The target is interleukin-15 from Marmota monax.

Target sequence: NWEDVRKDLQKIENLIQSLHMDATLYTESDVHPRCKVTAMNCFLLELEVISHESRDGDIEETVKNLILLANSSLSSNGNITESGCKVCEELEEKNITEFLESFKHIVQMFINPP

Starting nanobody binder, numbered sequentially along the chain: EVKLVESGGGLVQPGGSLRLSCAASGFTFSQAKMGWYRQTPGKQRDLVADIITDRSPLYGDSVKGRFTISRDNTKNTVYLQMNSLKPEDTAVYYCAAENLLKPGEEYWGQGTQVTVSS

Backbone model:
Amino acid sequence: NWEDVRKDLQKIENLIQSLHMDATLYTESDVHPRCKVTAMNCFLLELEVISHESRDGDIEETVKNLILLANSSLSSNGNITESGCKVCEELEEKNITEFLESFKHIVQMFINPP
Amino acid sequence: EVKLVESGGGLVQPGGSLRLSCAASGFTFSQAKMGWYRQTPGKQRDLVADIITDRSPLYGDSVKGRFTISRDNTKNTVYLQMNSLKPEDTAVYYCAAENLLKPGEEYWGQGTQVTVSS
């Protein structure tokens, strides 16, 4: 469920604070409701970039668990086809702090849909 | 149906270059970590290089500085540029795809032979 995703995301944020990563990440900061699944998938893919570059086993394990939980929760909503949405590589690049803040916002959107 | 089709292998002299290509279909290419692995008889399959999105690639220590992985999401193709080839690079090279949004879902090509001999 999305509450468990939120908890894993907070754990990742805490683990990253002890690392000085200067990666920038494709970040959707203004998620349109018709593109929320597409945007979520972009956040999950960028989280794998963080995992890949961190070379930290705890981050890698937590990211894997987060993605499994998110994917399971997305599948529960059925087959949603979204069109007219930006591809991930078209998004603005932001630092890790801004990326995680935006990621928390989209997770909250899935917990409490507007 | 998922398909990964490697091409570009062959025989080359030491110090030479080859460019491998892997054309992919049957899955959402942009969501996959794409990689190249190699295997010699009697040994385990070793990571040569992988790449997520259009980001920094990861290389095995023995190929770092000599090989370059890249991808073109508009053509659903991943490439391996191999320079300064050595006899130790002789192997079957496999293209691989791992769905990053469905951990454990991975696909493999049939392999292409690369032979570096004097």

All structures and binding outcomes described here are computed by a predictive model, not measured.

What does L58T+L100Y do to the starting binder?

Prediction: The pair is predicted to diminish binding greatly, so the start remains the parent sequence. Binder L58, in CDR2, rests against target H52, and L100, in CDR3, against target L45 and E48. The model cannot place the variant reliably, so there are no new contacts to show which replacement is responsible.

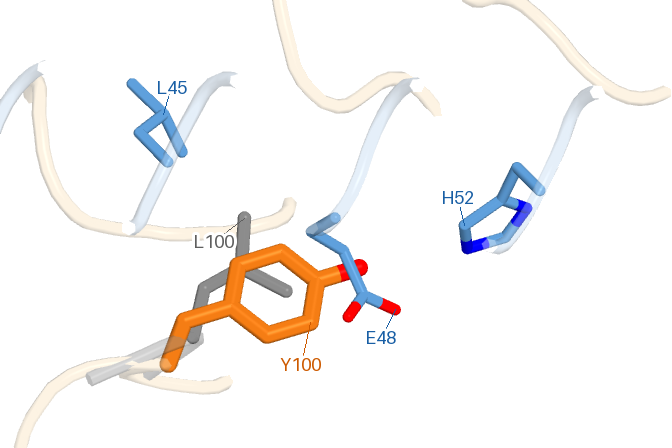
Binder L100Y is shown with the old side chain in gray, the new one in orange and target L45, E48 and H52 in blue. Throughout, dashed lines are the polar contacts of just the one model drawn; the discussion ignores those that don't recur across predictions.

How does S56Y+L101H+K102N compare with the parent sequence?

Prediction: It is predicted to be neutral and is not kept. Binder Y56 reaches target A23, V49 and E53 and hydrogen-bonds to T24, where serine made little contact. However, H101 gives up leucine's packing against target N41 and L44 and its backbone hydrogen bond to N71, while position 102 stays peripheral. Gain and loss may cancel.

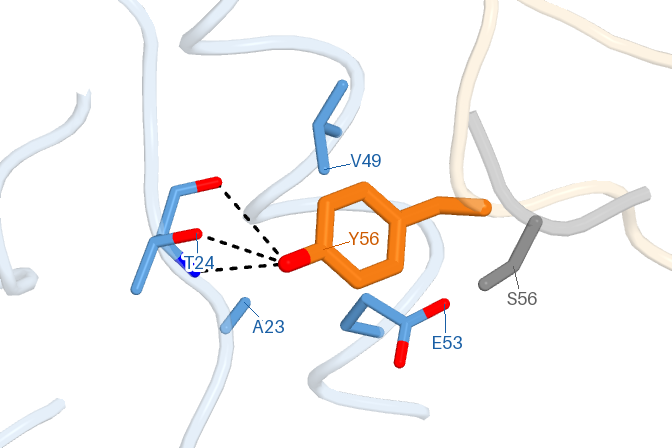
Binder S56Y is shown with target A23, T24, V49 and E53.

What follows from T53G+D54P+L58K in CDR2?

Prediction: The variant comes out behind in the prediction and is dropped. Binder P54 lacks aspartate's hydrogen bond to target Y26, binder R55 stops packing against that ring, and G53 makes no lasting contact. K58 lies against target H52 and R55, apparently without making up for the losses around Y26.

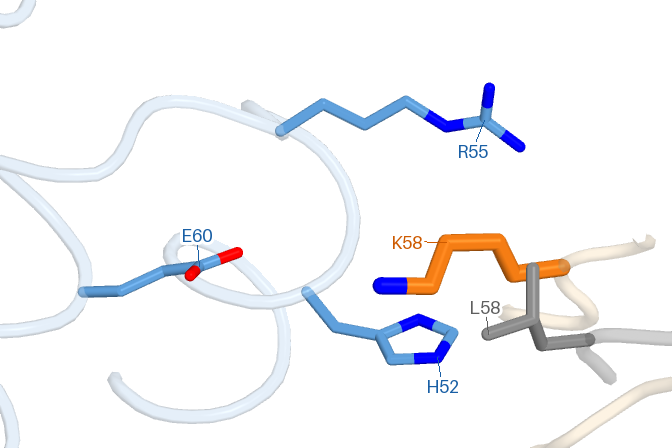
Binder L58K appears beside target H52, R55 and E60.

How does T53N+R55N+L100M fare?

Prediction: Computed binding is about unchanged, and the parent sequence stays. Replacing binder R55 removes salt bridges to target E46 and E93, although asparagine preserves the contacts with T24 and Y26. Binder N53 may compensate by meeting Y26 and hydrogen-bonding to E46. M100, also hydrophobic, covers target L45 and E48 as leucine did.

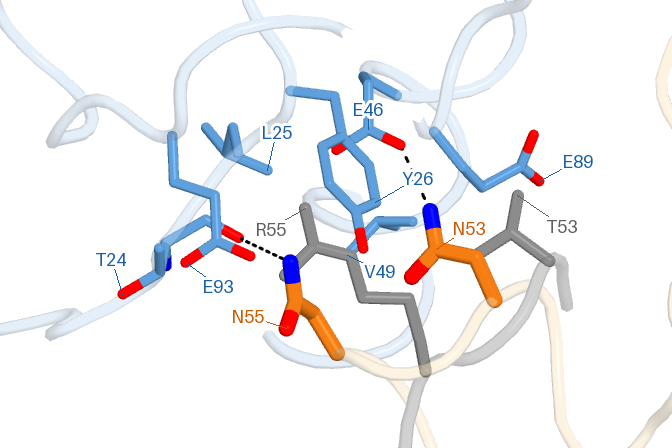
Binder T53N+R55N is drawn with target T24, Y26, E46 and E93.

What is the effect of Q31M+S56Y?

Prediction: The pair is predicted to boost binding and becomes the parent sequence. In CDR1, binder M31 keeps glutamine's contact with target L45 and adds N41, plausibly because a flexible, nonpolar side chain suits that leucine's surroundings. The large Y56 ring again spans target A23, V49 and E53, with hydrogen bonds to T24. Neither replacement is tested alone, so the credit cannot be divided.

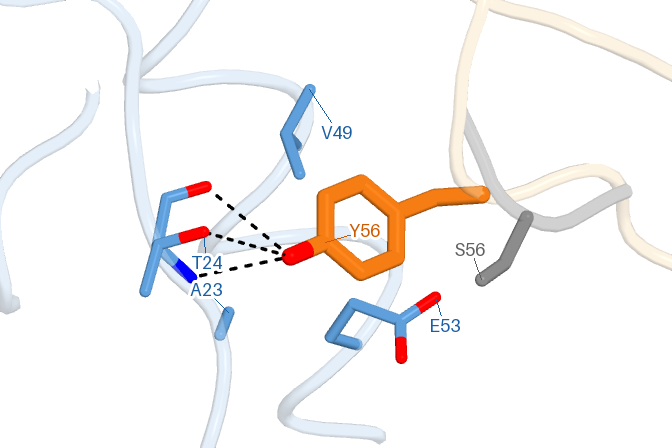
Target A23, T24, V49 and E53 surround binder S56Y.

What happens when P57A+L58K+P103I is added?

Prediction: This variant is less likely to bind, by the model, and is set aside. Binder position 57 has no stable contact before or after. K58 adds a hydrogen bond to target H52, and I103 extends proline's contact with target L68 to K64 and I67. These apparent gains do not explain the decline.

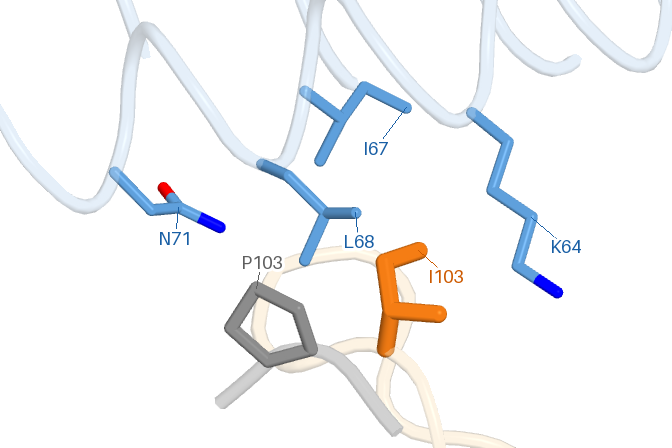
Binder P103I is shown with target K64, I67, L68 and N71.

How does Y56S+P57A+P103I compare?

Prediction: It comes out level in the prediction and is not adopted. Binder S56 trades tyrosine's hydrogen bonds to target T24 for bonds to H52 and E53, perhaps an even exchange. A57 only grazes target H52, and I103 meets target L68 as proline did.

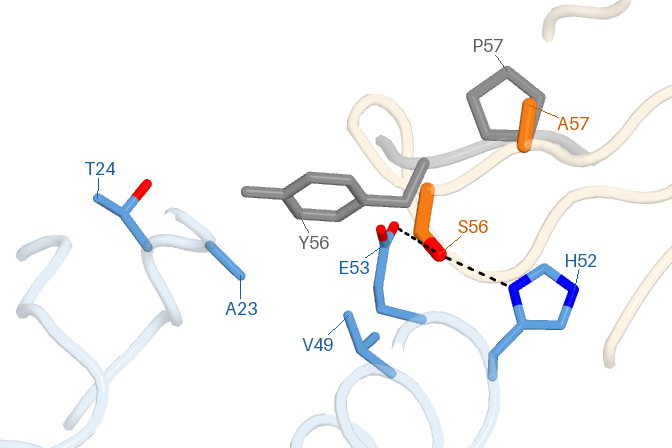
Binder Y56S+P57A appears with target A23, T24, V49, H52 and E53.

What does P57A+L58K do with no other replacement?

Prediction: The pair is computed to be unfavorable, leaving the parent sequence in place. Binder A57 makes no lasting contact, and K58 meets target H52 as leucine did. Nearby, binder D50 loses its hydrogen bond to H52, and I52 loses contact with target V49 and H52, which suggests a less snug fit of CDR2.

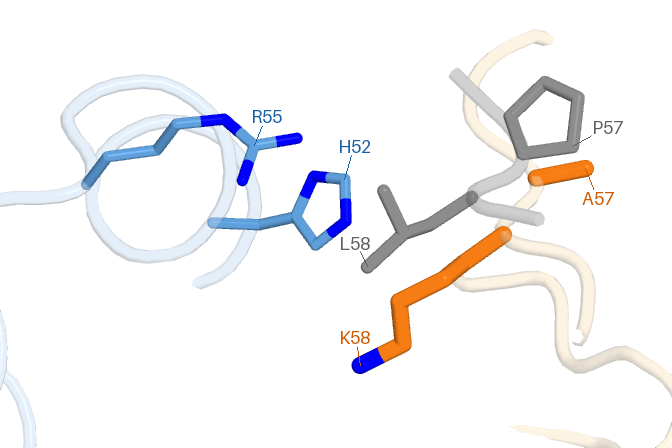
Binder P57A+L58K is drawn beside target H52 and R55.

What comes of Y56S+P103I?

Prediction: It is predicted to be deleterious and is discarded. Of tyrosine's target partners, binder S56 retains only V49, and binder R55 loses its salt bridge to target E93. I103 still meets target L68. The same pair was neutral with P57A included, so alanine may help the neighboring serine reach target H52 and E53.

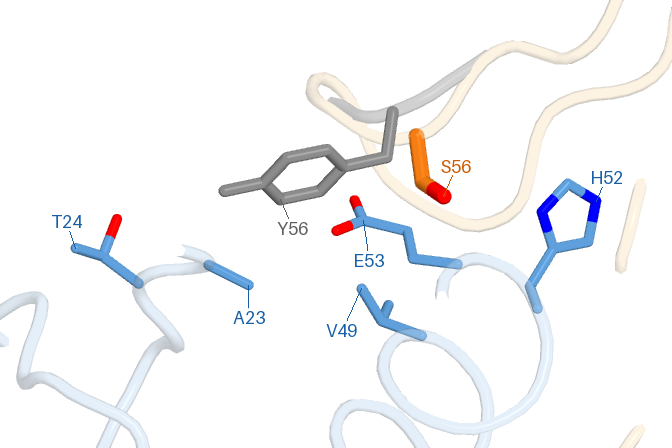
Binder Y56S is shown among target A23, T24, V49, H52 and E53.

Where does Y56Q+L100V+P103Y stand?

Prediction: It comes out slightly ahead in the prediction and becomes the parent sequence. Binder Q56 keeps only the contact with target E53. V100 sits against target L45 and E48, whereas leucine had become loosely engaged. Y103 retains proline's contact with target L68 and also lies against target K64 and hydrogen-bonds to it. The CDR3 gains may just outweigh the loss of Y56.

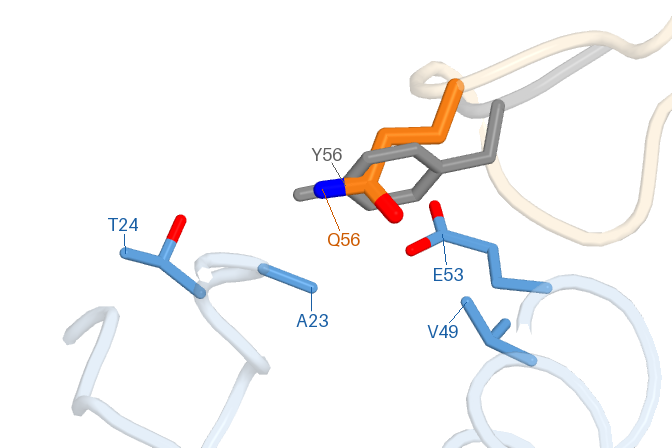
Binder Y56Q appears with target A23, T24, V49 and E53.

What does Q56S+Y103I change?

Prediction: The pair is predicted to diminish binding and is not kept. Binder I103 still touches target K64 and L68, but its side chain cannot form tyrosine's hydrogen bond. Binder R55 also loses its salt bridge to target E93. The hydrogen bonds that S56 gains to target H52 and E53 seem insufficient to compensate.

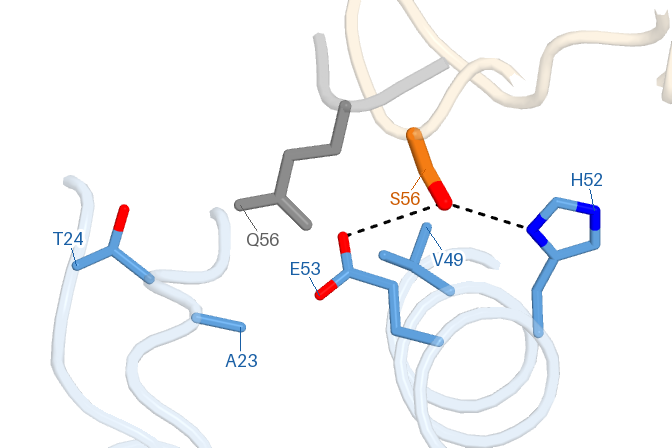
Binder Q56S is drawn with target T24, V49, H52 and E53.

How does the model treat L58K+V100L?

Prediction: The variant is computed to be highly unfavorable, and the parent sequence stays. Binder L58 had rested on target H52, and V100 on target L45 and E48. No dependable bound arrangement emerges after the change. Since earlier designs accommodated L100, leucine's size alone is an unlikely explanation.

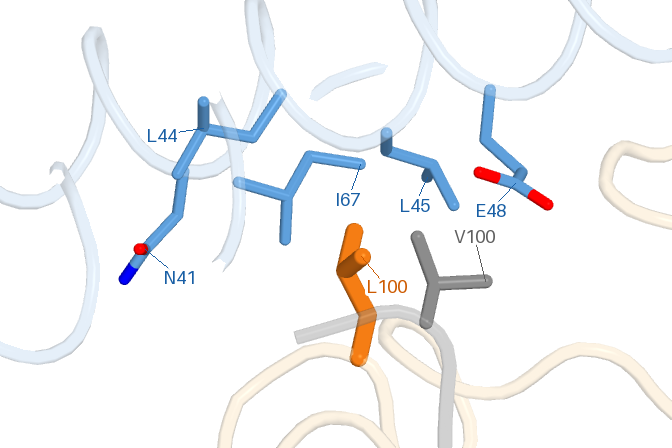
Binder V100L is shown near target L44, L45, E48 and I67.

What is the outcome of M31N+Q56S+Y103I?

Prediction: It falls far behind in the prediction and is dropped. Binder N31 only brushes target L45, where methionine lay against both N41 and L45. S56 meets target V49 and E53, while I103 loses target K64. The decline exceeds that of Q56S+Y103I, which implicates M31N, perhaps because asparagine is too short and polar for this patch.

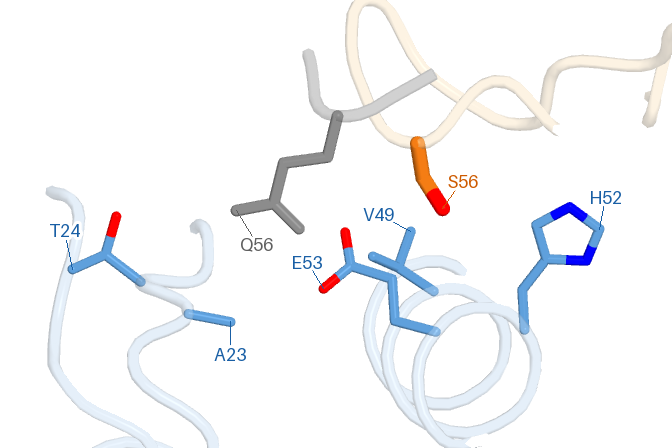
Target A23, T24, V49, H52 and E53 are drawn around binder Q56S.

How does Q56S+L58K fare?

Prediction: The pair is predicted to be neutral and is not carried forward. Binder S56 hydrogen-bonds to target E53, which glutamine simply touched, and K58 adds a bond to the backbone of target H52. These gains may be offset because the lysine sits near the positive charge of target R55, and binder R55 loses its salt bridge to target E46.

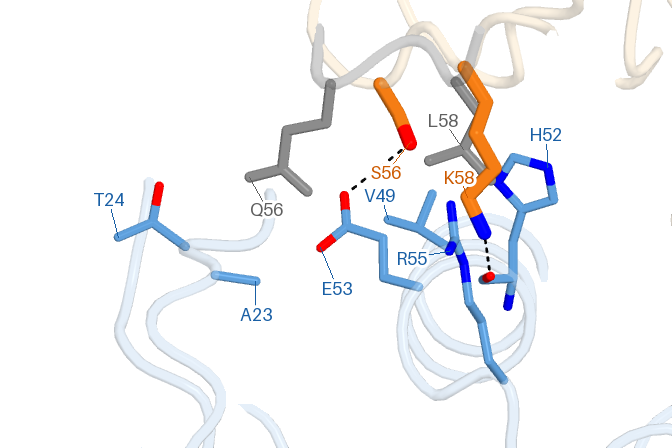
Binder Q56S+L58K appears with target V49, H52, E53 and R55.

What does L58F+V100L+Y103P do?

Prediction: This variant is far less likely to bind, by the model, and is rejected. It alters the binder residues facing target H52, L45 and E48, and removes the tyrosine that bonded to target K64. The complex is too uncertain to show new contacts, so the cause remains open.

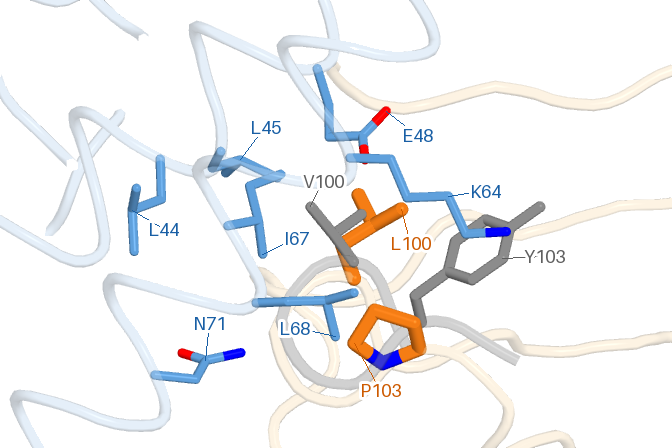
Binder V100L+Y103P is shown with target L45, E48, K64 and L68.

What results from Q56S+P57A+L58K?

Prediction: It is predicted to be slightly beneficial and becomes the parent sequence. Binder S56 keeps glutamine's contact with target E53 and hydrogen-bonds to both H52 and E53. K58 lies along target H52 and R55, although Y103 loses its bond to target K64. Only P57A separates this variant from the neutral Q56S+L58K. Because alanine hardly reaches the target, it may act by freeing the loop from proline's constraint.

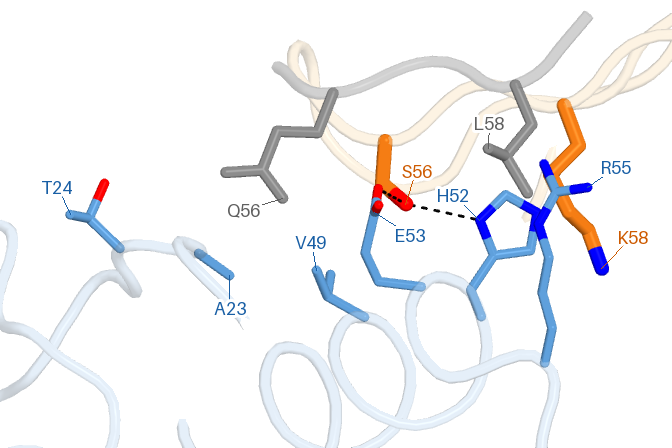
Binder Q56S+L58K is drawn beside target V49, H52, E53 and R55.

How does K58D+V100I+L101S compare?

Prediction: It is predicted to be deleterious and is not kept. Binder D58 forms a salt bridge with target R55 but leaves H52, which also loses its hydrogen bonds from binder D50 and S56. I100 trades target L45 for I67 and N71. S101 keeps the backbone bond to N71 but loses leucine's packing against target N41 and L44. The losses appear to outweigh the new charge pair.

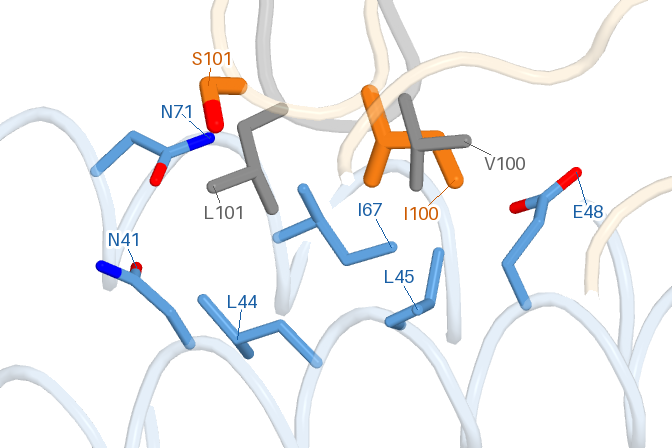
Binder V100I+L101S appears with target N41, L44, L45, E48, I67 and N71.

What is the effect of M31N+K33Q+A57Y?

Prediction: The variant is predicted to diminish binding sharply and is discarded. Binder M31 had rested against target N41 and L45, while K33 and A57 only skimmed the area of target H52. The model finds no reliable placement for the variant. Harm from M31N would fit the earlier result, but it is not isolated here.

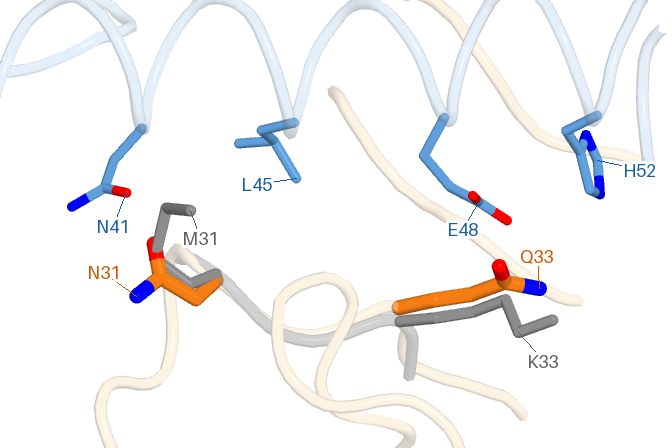
Binder M31N+K33Q is shown with target N41, L45, E48 and H52.

The best design overall is the start with Q31M+P57A+L58K+L100V+P103Y, position 56 having returned to serine. It comes out far ahead of the start in the prediction, with moderate confidence in its modelled interface.

Final sequence: EVKLVESGGGLVQPGGSLRLSCAASGFTFSMAKMGWYRQTPGKQRDLVADIITDRSAKYGDSVKGRFTISRDNTKNTVYLQMNSLKPEDTAVYYCAAENVLKYGEEYWGQGTQVTVSS

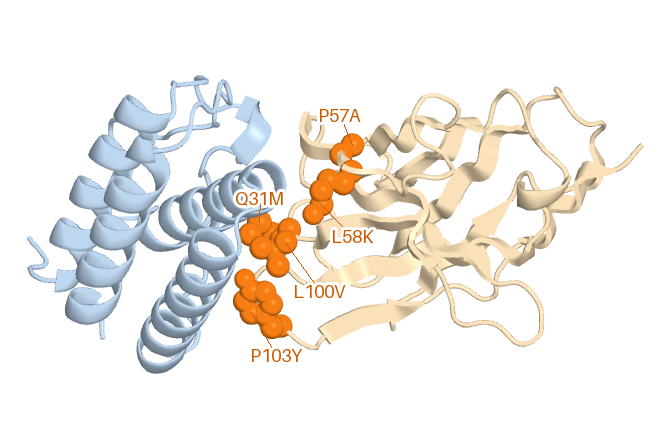
The whole final complex shows the target in pale blue, the binder in pale orange and the side chains that differ from the start as orange spheres.

The predictions favor a binder that covers the target's helical surface around N41, L44 and L45 with nonpolar side chains: a long, flexible methionine at binder position 31, a compact valine at 100 and a leucine at 101. At 103 they favor tyrosine, whose ring lies against target K64, I67 and L68 and which hydrogen-bonds to E48 in the final model.

In CDR2, the favored chemistry is more polar. Binder R55 engages target T24, Y26 and E93, while D50 and S56 supply hydrogen bonds around target H52 and E53, beside the nonpolar I52. Framework N73 adds a bond to target E89. Binder positions 56 to 58 are best treated as a unit, since A57 and K58 are favored together with S56 but unfavorable in the earlier parent sequence carrying Y56.

The predictions argue against asparagine at 31 and, less directly, against giving up the packing of L101 or the contacts with target Y26 and H52. They also urge caution in replacing binder positions 58 and 100 together, since every variant that does so is computed to be unfavorable.